Client: The target is the ATP-dependent Clp protease adapter protein ClpS from Bdellovibrio sp.

Target sequence: MSTRPLNNPDFDLDIDNETEEPKQYKVLLMNDDYTPMDFVIFVLKKFFNKNETDAYQIMLDVHNKGSGLCGIYTFEVAESKVSQVNQFSKANQHPLTATLEEM

Starting minibinder: PPLSELFEGSPRMKELGPIKREALEALRRSRTEEEAKERLVARMGAQGPLSPSRRRFLLILIEVLARIAREAQ

Consultant: All structures and binding changes here are computed predictions, unconfirmed by measurement.

Client: What does the binder swap E15->Q do?

Consultant: E15, in helix 2, only grazes target M37. Predicted affinity falls sharply. The mutant cannot be placed reliably on the target, and so slight a contact does not explain why.

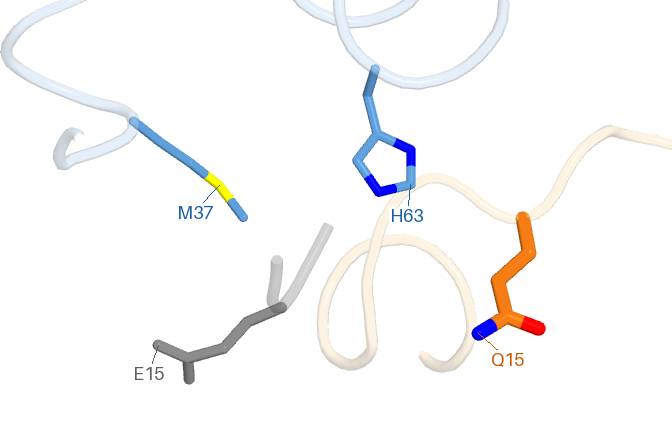
E15->Q overlaid on the starting pose near target M37 and H63, with the old side chain gray, the new one orange and target residues blue. The close-ups each come from a single predicted structure, whose polar contacts are dashed; the discussion ignores those that don't recur across predictions.

Client: And L65->F, in helix 4?

Consultant: L65 brushes target L60. The calculation strongly disfavors the swap. The ring rests on target L60, but binder K20 loses its contact there, so the extra bulk may crowd this patch.

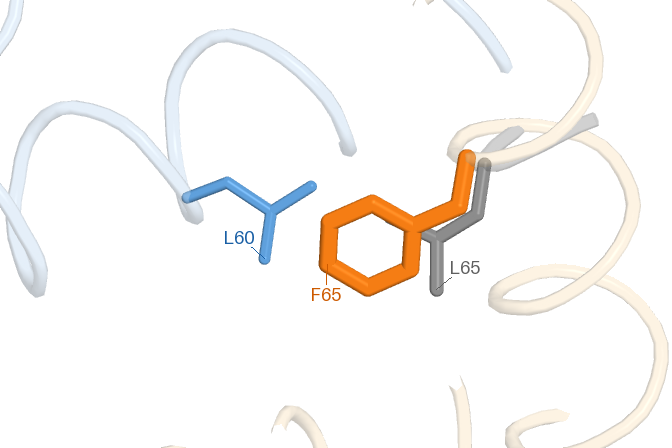
L65->F beside target L60.

Client: What about S10->R?

Consultant: This loop serine touches target D38 and hydrogen-bonds to the backbone of M37 and D38. Predicted binding is improved, and this mutant becomes the current lead. Arginine lies against target P36 and forms a salt bridge with D38. That charge pairing probably outweighs the lost hydrogen bonds and the contacts shed by binder L3 and F7.

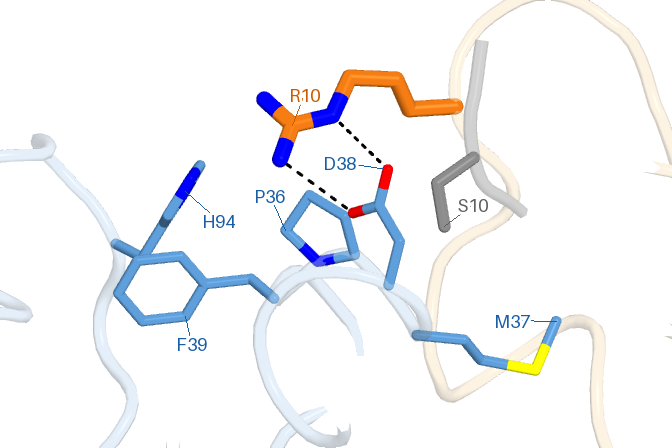
S10->R among target P36, M37, D38 and F39.

Client: How does R12->S + R56->H fare?

Consultant: Loop residue R12 leans on target Y34, while R56 in helix 4 forms a salt bridge with target E52. Predicted binding is essentially unchanged, so neither swap is kept. Serine retains the Y34 contact and hydrogen-bonds to the target's D33 backbone, while histidine hydrogen-bonds to E52. These bonds may make up for the arginines.

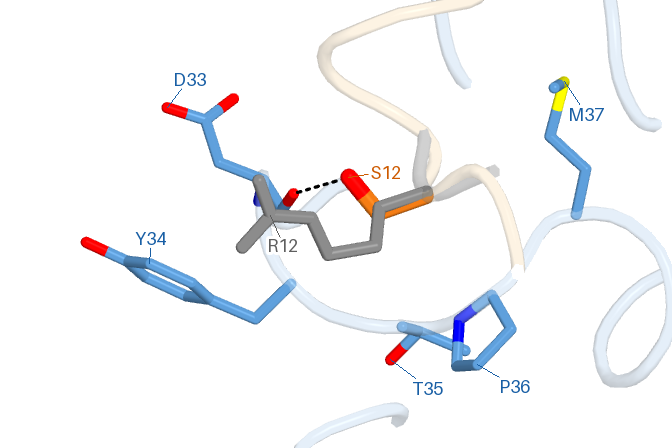
R12->S along target D33 to M37.

Client: And F7->L + R54->Q?

Consultant: In the current lead, neither F7 in helix 1 nor R54 in helix 4 touches the target consistently. Predicted affinity rises, and both swaps are carried forward. The new residues make no lasting contact either, so the interface offers no explanation, and neither can be credited alone.

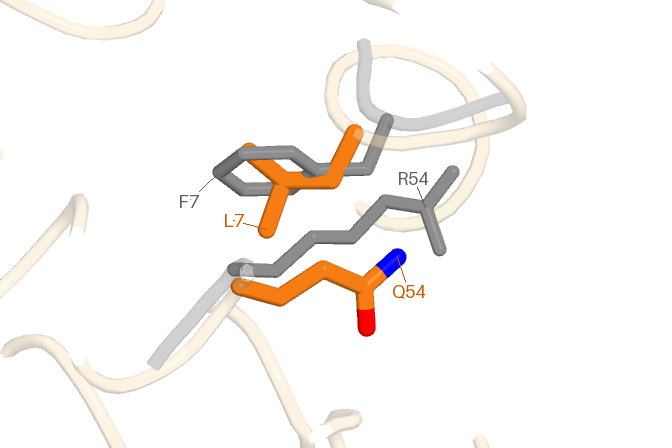
F7->L + R54->Q, with no target residue near enough to draw.

Client: What happens with R12->F + L61->F?

Consultant: R12 now rests on target Y34 and T35, and L61 in helix 4 meets target L60. There is a large predicted loss. Binder F12 merely skims target T35 and M37. F61 still meets target L60, but binder K20 and L65 no longer do. Crowding there or a looser loop could be responsible.

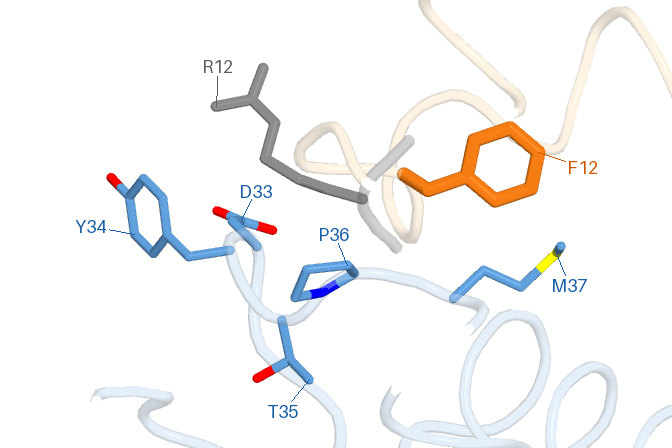
R12->F near target Y34, T35 and M37.

Client: How about P11->Q + F57->W?

Consultant: Loop residue P11 touches target M37 and shares a backbone hydrogen bond with it. F57, in helix 4, sits against target M37 and Y56. The pair is predicted to be very damaging. Those contacts all persist, leaving the cause unclear, though losing proline's rigidity or fitting a larger ring might be costly.

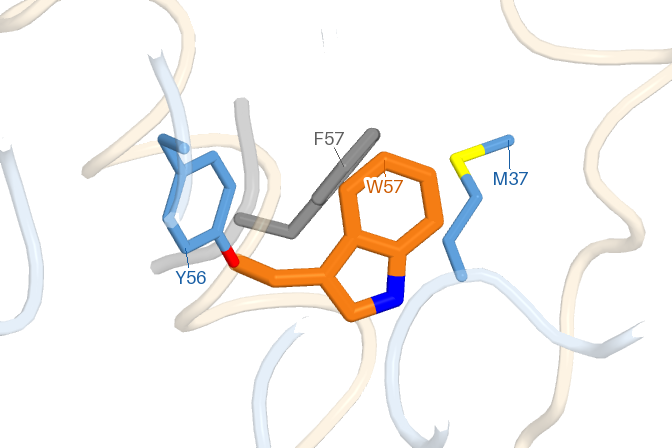
F57->W with target M37 and Y56.

Client: What does R56->H do alone?

Consultant: R56 pairs with the charge of target E52. The swap is predicted to be tolerated, without displacing the current lead. Histidine touches E52 and hydrogen-bonds to it, suggesting that a salt bridge is optional here.

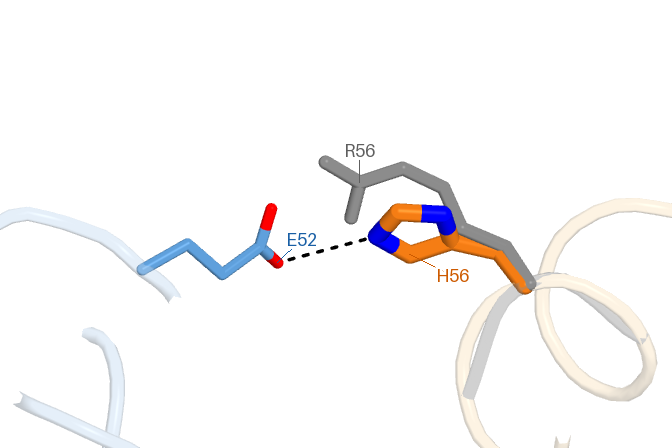
R56->H beside target E52.

Client: And L16->K, in helix 2?

Consultant: L16 nestles among target M37, M59, L60 and H63. Predicted binding is greatly reduced. Lysine keeps those neighbors and hydrogen-bonds to the M59 backbone, but binder P11 loses its packing against target M37, as do K20 and L65 against target L60. Burying a charge in this largely nonpolar patch is the likely penalty.

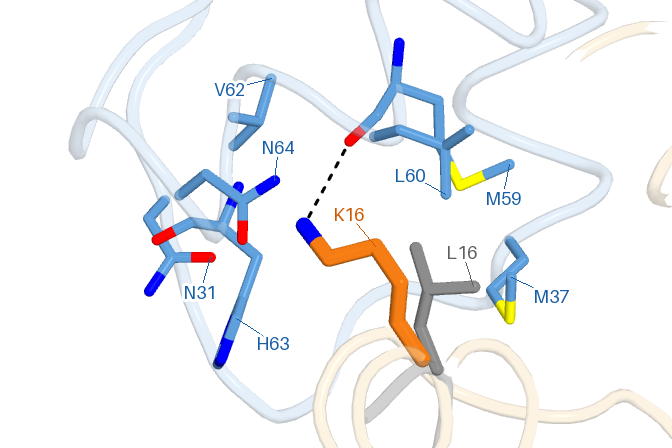
L16->K among target M37, M59, L60 and H63.

Client: What about M13->H?

Consultant: M13, at the start of helix 2, fills a pocket lined by target M37, V40, M59, V62 and H63, and its backbone bonds to that of target T35. Predicted affinity falls steeply. No dependable bound arrangement emerges, so new contacts are unknown. A rigid, polar ring probably suits this greasy pocket less than flexible methionine does.

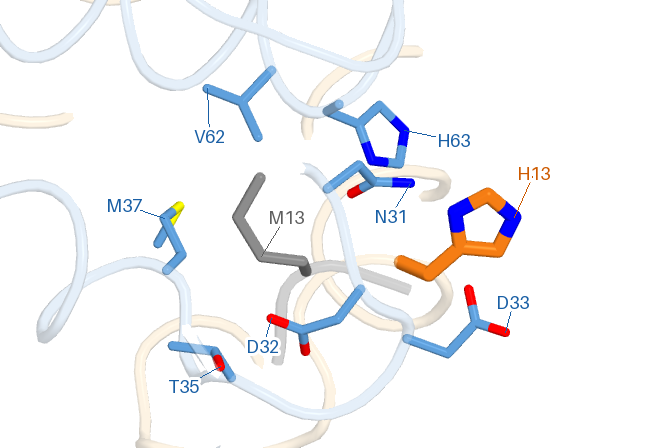
M13->H with target T35, M37, V62 and H63.

Client: How does I60->L compare?

Consultant: Binder I60, in helix 4, lies against target E52 and Y56. The calculation finds little difference, and isoleucine stays. Leucine covers the same residues, plausibly because it matches in size and hydrophobicity.

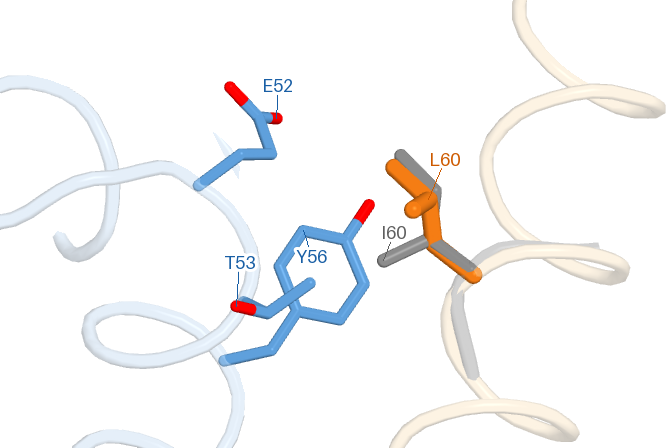
I60->L near target E52, T53 and Y56.

Client: And K14->V?

Consultant: K14, in helix 2, touches target D33, and their backbones share a hydrogen bond. Predicted binding holds about level, so the current lead stands. Valine preserves both interactions, implying that the positive charge adds little.

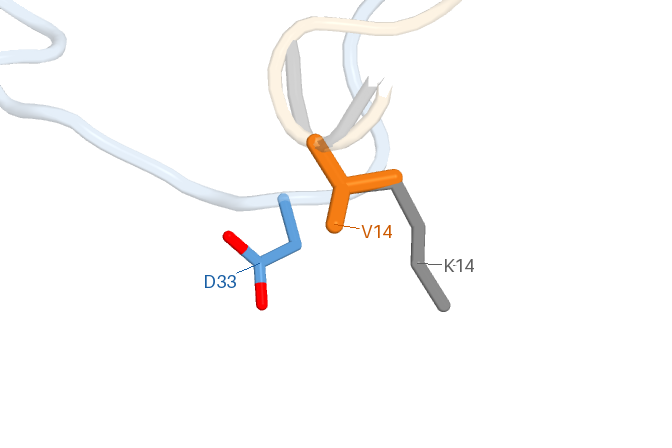
K14->V beside target D33.

Client: What comes of R12->T + R67->K?

Consultant: R12 contacts target Y34 and T35. R67, in helix 4, has a salt bridge to target D54 and a hydrogen bond to Q57. The pair is predicted to be roughly neutral and is not adopted. Threonine adds contact with target P36 and a bond to the D33 backbone, while binder K14 loses its own bond there. Lysine settles against target T53 instead of arginine's partners. Gains and losses may cancel.

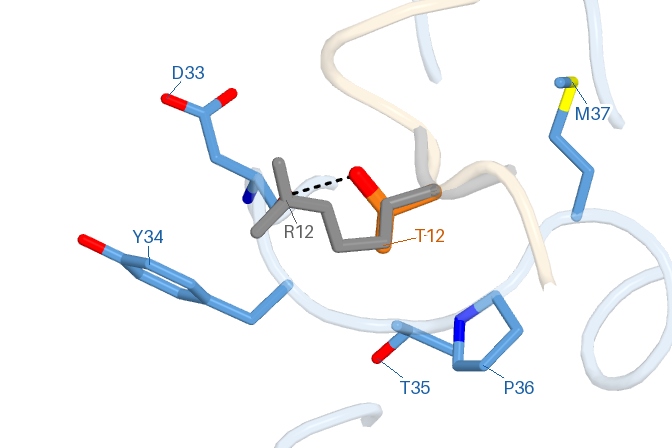
R12->T along target D33 to M37.

Client: And G17->V + I60->E?

Consultant: The backbone of G17, in helix 2, hydrogen-bonds to target H63, and I60 covers target E52 and Y56. This mutant is disfavored by the calculation. Valine loses the bond and hardly reaches H63. Glutamate keeps isoleucine's contacts and adds hydrogen bonds to target T53. Either valine's bulk or an acid placed beside E52 could account for the result.

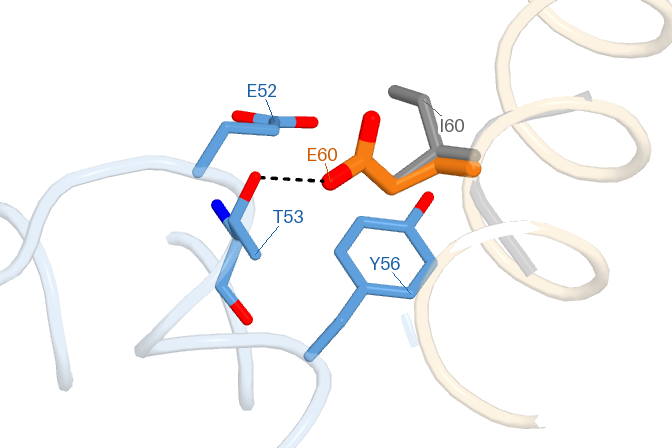
I60->E with target E52, T53 and Y56.

Client: What about M13->S + R56->H?

Consultant: M13 occupies the hydrophobic pocket, and R56 pairs with target E52. The predicted loss is large. Histidine again bonds to E52 and is tolerated alone, which points to the serine. It hydrogen-bonds to target N31 and H63 but gives up methionine's packing, and binder K14 parts from target D33. Polar bonds apparently cannot replace a filled pocket.

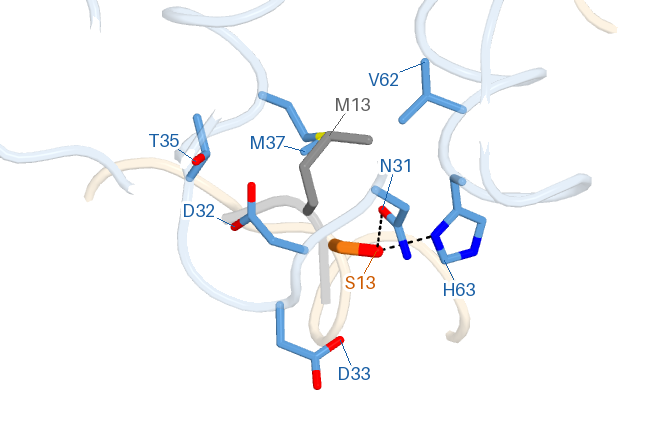
M13->S near target N31, M37, V62 and H63.

Client: And F57->L?

Consultant: F57 spans target M37 and Y56. Predicted affinity barely moves, and phenylalanine is retained. Leucine keeps only the M37 contact, so reaching Y56 from here seems dispensable.

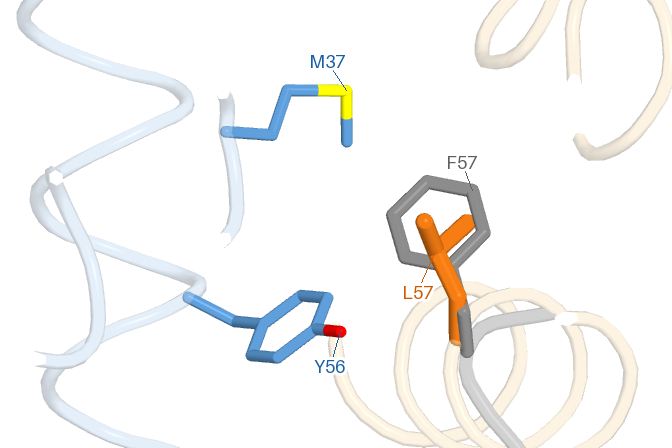
F57->L with target M37 and Y56.

Client: Which design comes out best overall?

Consultant: The one carrying S10->R + F7->L + R54->Q, with a large predicted gain over the start and a confidently modelled interface.

Its sequence: PPLSELLEGRPRMKELGPIKREALEALRRSRTEEEAKERLVARMGAQGPLSPSQRRFLLILIEVLARIAREAQ

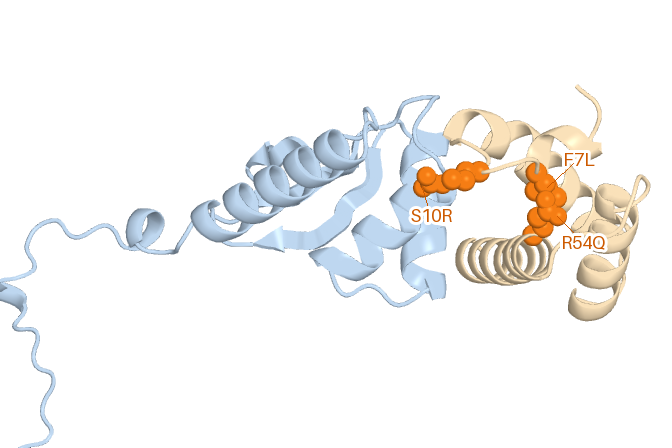
The final complex, with the target pale blue, the binder pale orange and the side chains from F7->L, S10->R and R54->Q as orange spheres.

Client: So what does this target want from a binder?

Consultant: The predictions favor a flexible, nonpolar methionine at binder position 13 to fill the pocket, leucine at 16 on the adjoining hydrophobic patch, and arginine at 10 to pair with target D38. Binder positions 11, 13 and 14 supply backbone hydrogen bonds to target M37, T35 and D33. Helix 4 adds nonpolar cover, with phenylalanine or leucine at 57, isoleucine or leucine at 60, and leucines at 61 and 65.

There is latitude for valine at binder position 14 and histidine at 56 and, within the pairs tried, for small polar residues at 12 and lysine at 67. The predictions argue against polar residues at 13, lysine at 16, phenylalanine at 65 and glutamine at 15. They also disfavor R12->F + L61->F, P11->Q + F57->W and G17->V + I60->E, though the responsible swap in each pair remains unresolved.